# A minibinder against a Serrasalmidae fatty-acid binding protein

The target is a cytosolic fatty-acid binding domain-containing protein from the fish family Serrasalmidae. Its site combines a helical stretch, bearing both acidic and hydrophobic side chains, with neighboring loops.

Target sequence: MEAFFGNWKLVSSENFEEYMRTIGWAEEVVQIGNIVTPVLSIYQDGEKLVMKLKTSVFSSEKSFVLGEEFDENFAGQKYRSVINLDDGKLVQTQKWDGKMTVQTRKIQDGKMILTLSYKDTVAVRTYEKMAD

Starting binder, 80 residues: GDDDEDSEEVRQLRRVALRMAERLARDPENAPLARRYRRAAEEGTADEVARMARRALLRSRGYADLPADLERERERELRQ

Every verdict on binding comes from a prediction, and the structures too are computed rather than measured. Each candidate makes swaps in the parent, the best binder so far, and replaces it only if it ranks higher.

## Helices 1 and 3 of the binder

What would you expect E5D+L58G to do to binding strength? It is predicted to weaken it. Neither position holds a steady target contact before or after, though binder R23 stops resting against target E27. Glycine may destabilize helix 3, but direct contacts do not explain the result.

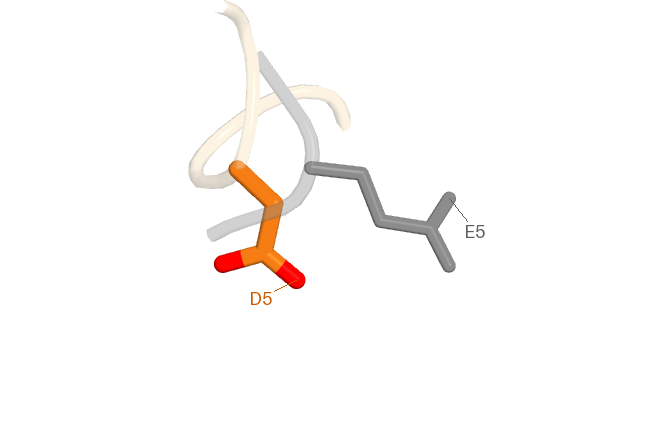
E5D, with no target residue near enough to draw; close-ups show old side chains in gray, new ones in orange and target residues in blue. The close-ups each come from a single predicted structure, whose polar contacts are dashed; only those that persist from model to model count as bonds in the text.

In which direction does Q12R+M52R move binding? Sharply downward, by prediction. In the parent, Q12 lies against target I35, while M52 has no lasting contact. The candidate yields no reliable bound arrangement, so neither arginine can be singled out.

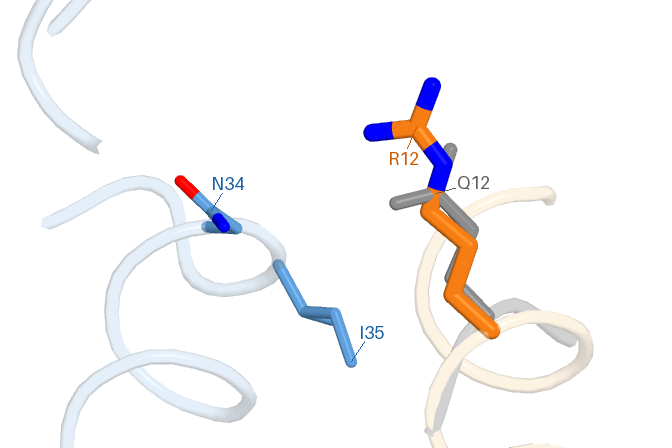
Q12R with target N34 and I35.

Is binding preserved in E9D+R19L? No, predicted binding is reduced. Binder E9 touches target V36 and hydrogen-bonds to T37 and S56, whereas the shorter D9 merely rests on S56. Binder L19 meets target Q31 and I35, where arginine only grazed Q31. The binder shifts and its Q12 takes up bonds to T37 and S56, apparently without making up the loss.

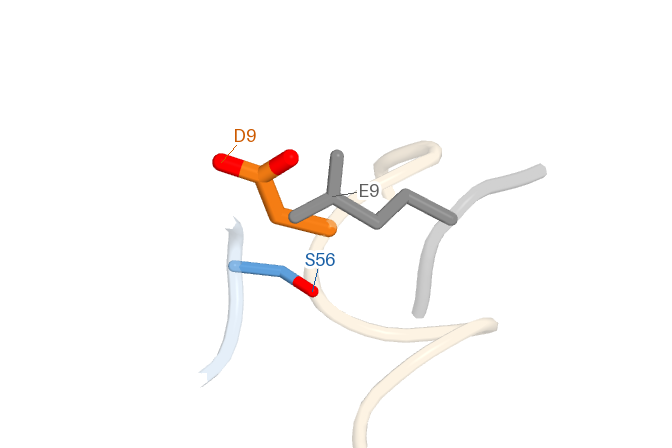
E9D with target S56.

What does L13V+P67N mean for target engagement? Much weaker engagement is expected. Binder L13 sits against target I35 and V57, while P67 has no steady partner. The candidate cannot be placed with confidence; valine may be too short to span that hydrophobic pair.

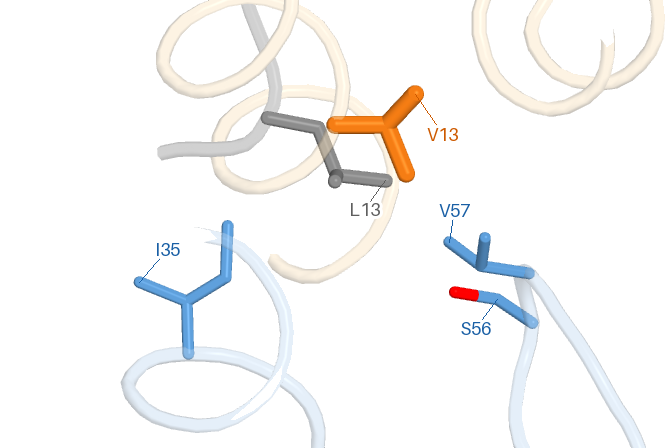
L13V with target I35, S56 and V57.

Does L13R+L57E enhance affinity over the parent? No, modelled affinity is greatly diminished, and no dependable complex emerges. Binder L57 normally covers target V29, I32 and F58, beside the patch under L13. Putting charges against these nonpolar surfaces is probably costly.

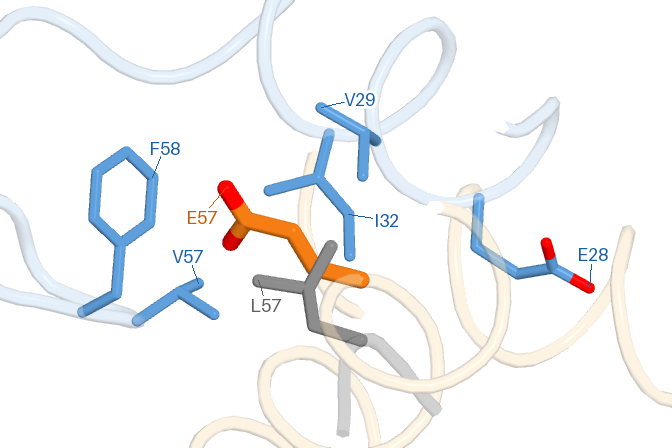
L57E with target E28, V29, I32, V57 and F58.

Before A50I+R61A goes on an order sheet, is it predicted to hurt binding? No, it helps, and this candidate becomes the parent. Binder I50 settles against target S56, which alanine only skimmed, while A61 gives up most of arginine's contact with target G76. Better filling beside S56 may explain the gain, but the swaps are not separated.

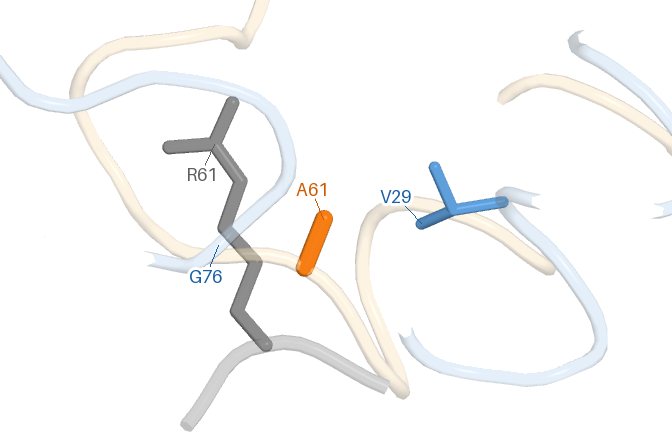
R61A with target V29 and G76.

## Around the target's loops

How would you expect I50A+P67E to affect binding strength? It is predicted to weaken it greatly. Returning to alanine loosens the contact with target S56, and binder position 67 still has no steady partner. This suggests that I50 is useful, although the added glutamate may share the blame.

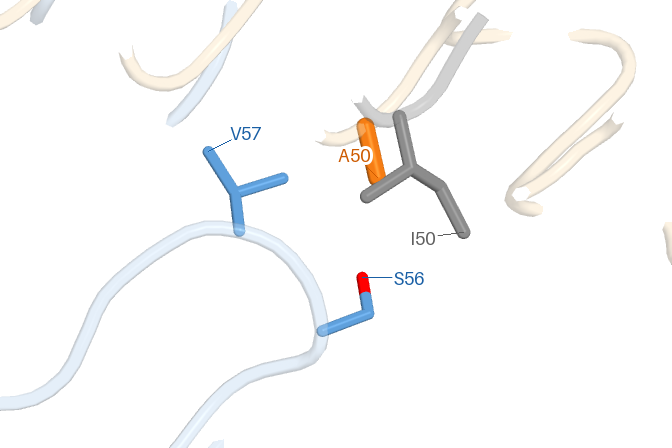
I50A with target S56 and V57.

Which way does binding go with E9A+P67A? Steeply downward in the model. Binder A9 loses glutamate's contact with target V36 and its hydrogen bond to S56, and binder I50 also slips off S56. A new bond from binder S60 to target E28 does not appear to compensate.

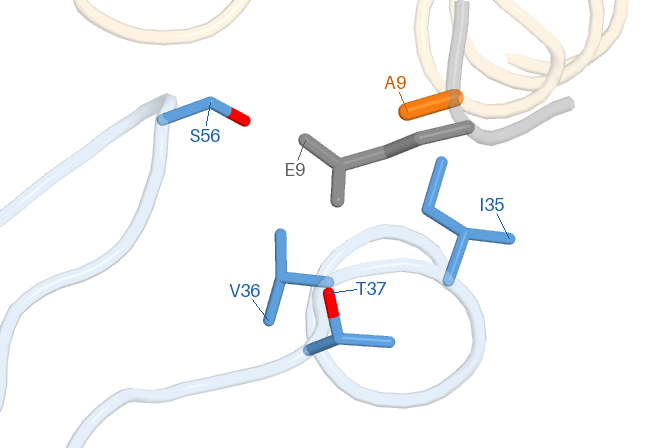
E9A with target I35, V36, T37 and S56.

Does E9R+Q12G preserve binding? No, computed binding falls a long way. Binder R9 lacks the hydrogen bond to target S56, and G12 scarcely reaches target I35. Binder E5 gains a salt bridge with target K9, but binder R19 approaches target R21, a probably repulsive pairing.

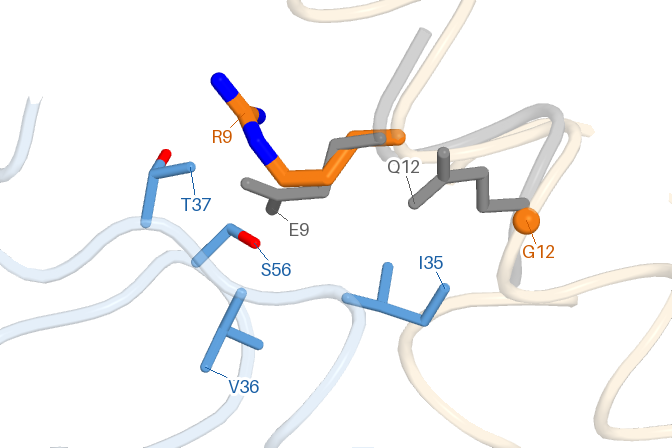
E9R and Q12G with target I35, V36, T37 and S56.

What consequence does G62H+P67V have for engagement? Weaker engagement is predicted. Binder G62 brushes target G76, whereas neither new side chain finds a steady contact. Binder L13 also leaves target V57, so the loop swaps may act indirectly.

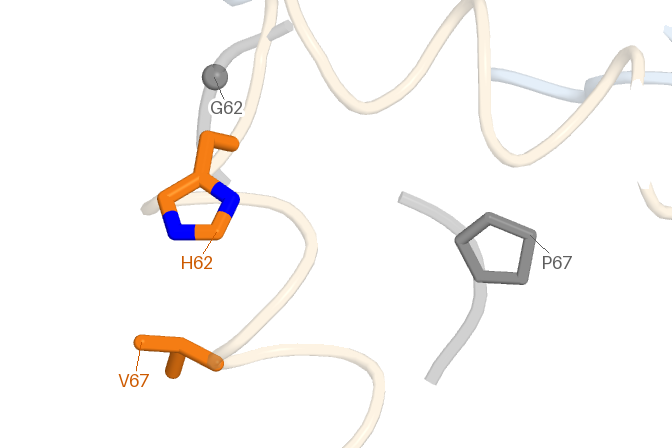
G62H and P67V, with no target residue near enough to draw.

Does E9D+L13F have higher affinity than the parent? No, its predicted affinity is far lower. Binder F13 adds target I32 and V36 to leucine's partners, but D9 loses the bond to target S56, and binder V16, I50 and A53 all lose packing. The aromatic ring may disturb the surrounding fit while aspartate falls short.

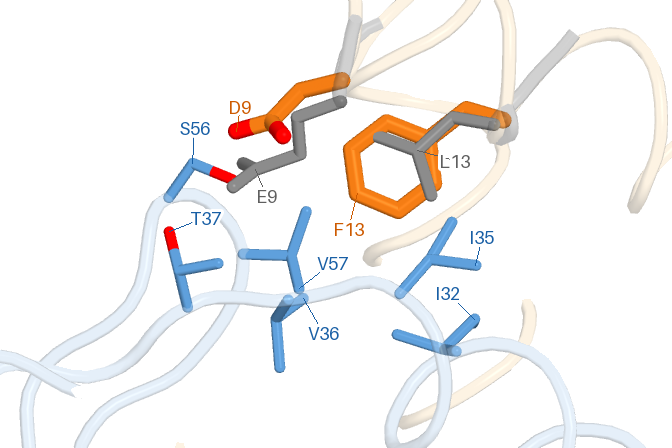
L13F and E9D with target I32, I35, V36, T37, S56 and V57.

Would L13A+R54E hurt binding? Yes, modelled binding suffers badly, with no trustworthy placement. Alanine removes most of the side chain facing target I35 and V57. Binder R54 donates a hydrogen bond to the backbone of target V57, a role glutamate is unlikely to fill.

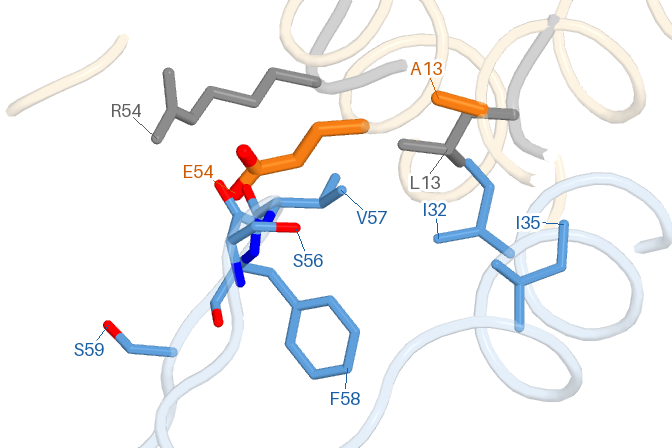
R54E and L13A with target I32, I35 and S56 through S59.

What should R54L+D65W do to binding strength? The prediction is that it weakens. Binder L54 only grazes target V57 and F58, without arginine's backbone bond, and W65 finds no steady partner. The binder shifts, and a new bond from its R72 to target S59 seems insufficient.

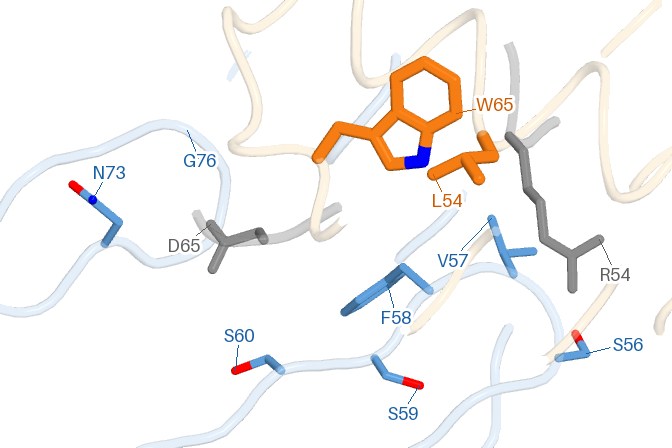
R54L and D65W with target S56 through S60, N73 and G76.

## Along the target's helical stretch

In which direction does M20Y+D47R take binding? Upward, by prediction, and both swaps pass into the parent. Binder Y20 lies against target E28, where methionine met I32; position 47 makes no steady contact. The binder shifts, its V16 trades target I35 for I32, and its R19 and S60 hydrogen-bond to target Q31 and E28, respectively. Tyrosine may encourage this seating, though its effect is not isolated.

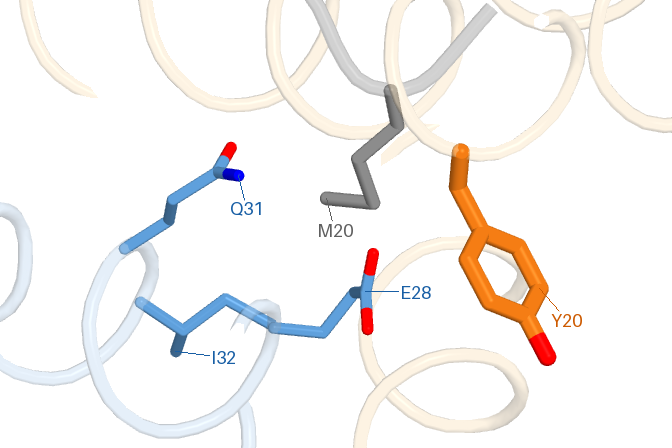
M20Y with target E28, Q31 and I32.

Is binding retained in R23L+L57K? No, it is predicted to drop heavily, and the bound position becomes uncertain. Leucine cannot form binder R23's salt bridge with target E28, while lysine would bring a charge to target V29, I32 and F58. Either could be damaging.

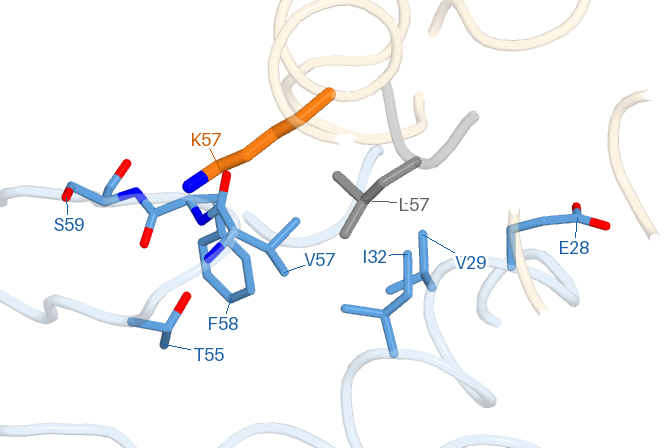
L57K with target residues including V29, I32, V57 and F58.

How does E9D+R23Q affect engagement? Much weaker engagement is computed, with no reliable complex. The swaps shorten the side chain bonded to target S56 and neutralize the one paired with target E28, plausibly loosening both polar anchors of helix 1.

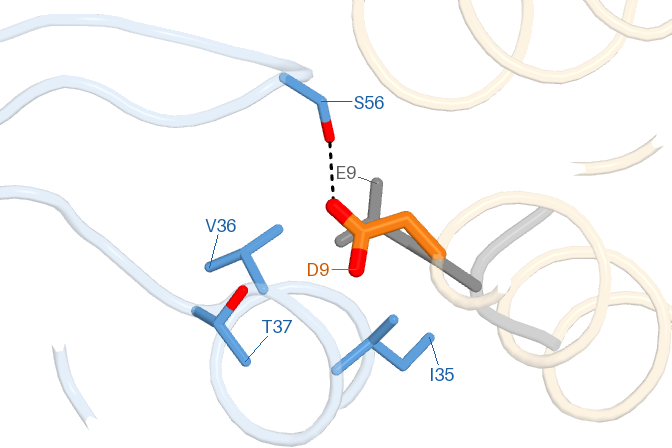
E9D with target I35, V36, T37 and S56.

Does A17V+L57M improve on the parent's affinity? Yes, predicted affinity is enhanced, making this the new parent. Binder M57 keeps leucine's partners, target V29, I32 and F58; V17 has no steady target contact, and R19 loses its bond to target Q31. The contacts do not explain the gain, though flexible methionine may fit better or valine may firm up the binder.

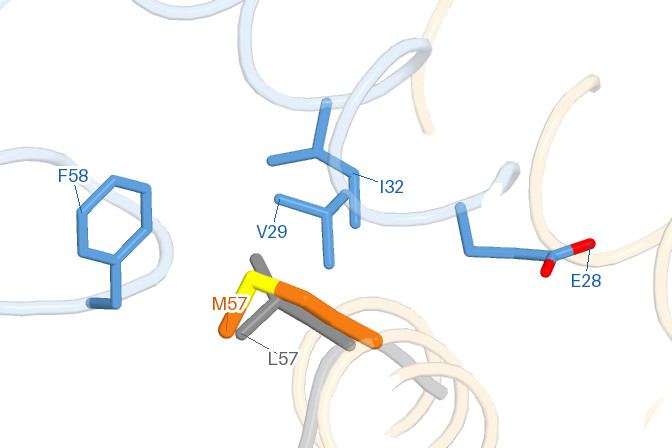
L57M with target E28, V29, I32 and F58.

Before Y20Q+S60N is ordered, should it be expected to harm binding? Yes, predicted binding suffers greatly. Binder Q20 hardly reaches target E28, and N60 touches it without serine's hydrogen bond. Renewed contacts from binder I50 and R54 to the target's S56–V57 loop apparently cannot offset this.

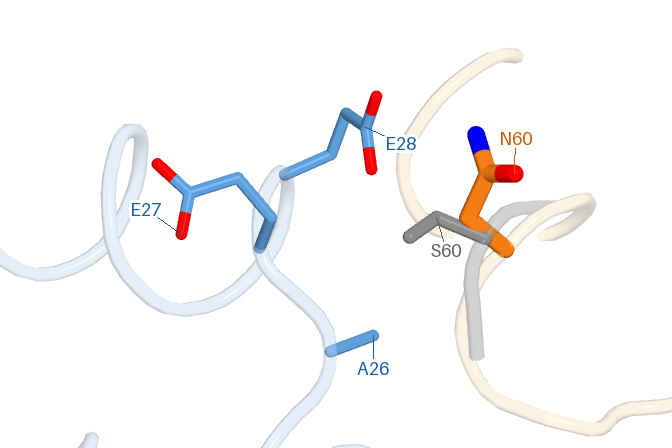
S60N with target A26, E27 and E28.

## The whole interface

The best design carries A17V+M20Y+D47R+A50I+L57M+R61A. It ranks far above the start and has a confidently predicted interface.

Final sequence: GDDDEDSEEVRQLRRVVLRYAERLARDPENAPLARRYRRAAEEGTAREVIRMARRAMLRSAGYADLPADLERERERELRQ

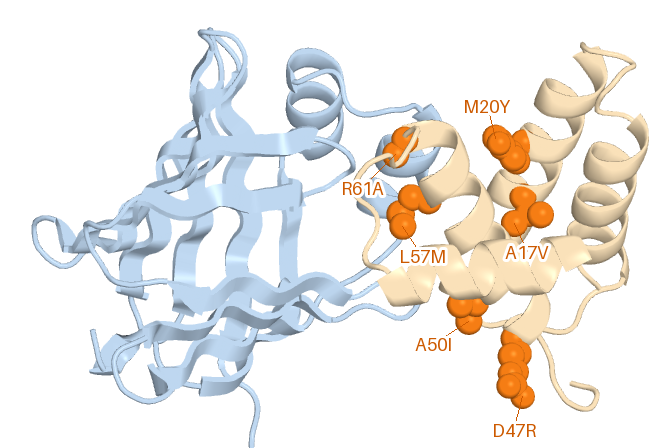
The final complex, with the target pale blue, the binder pale orange and side chains that differ from the start as orange spheres.

The predictions favor a hydrophobic center: binder L13 against target I35 and V57, binder V16 against target Q31 and I32, and methionine or leucine at binder position 57 against target V29, I32 and F58.

Around it, they favor polar side chains of suitable reach. Binder E9 hydrogen-bonds to target S56, while target E28 receives a salt bridge from binder R23, a hydrogen bond from S60 and packing from Y20. Binder Q12 and R54 rest on target I35 and V57, respectively. Isoleucine appears preferable to alanine at binder position 50, although its packing does not persist in the final model.

The predictions argue against charge at binder positions 13 and 57, a smaller or aromatic residue at 13, replacing E9 even with aspartate, glycine in the helices, and giving up R54 or the partners of target E28. Because the swaps come in pairs, each of these preferences remains an inference.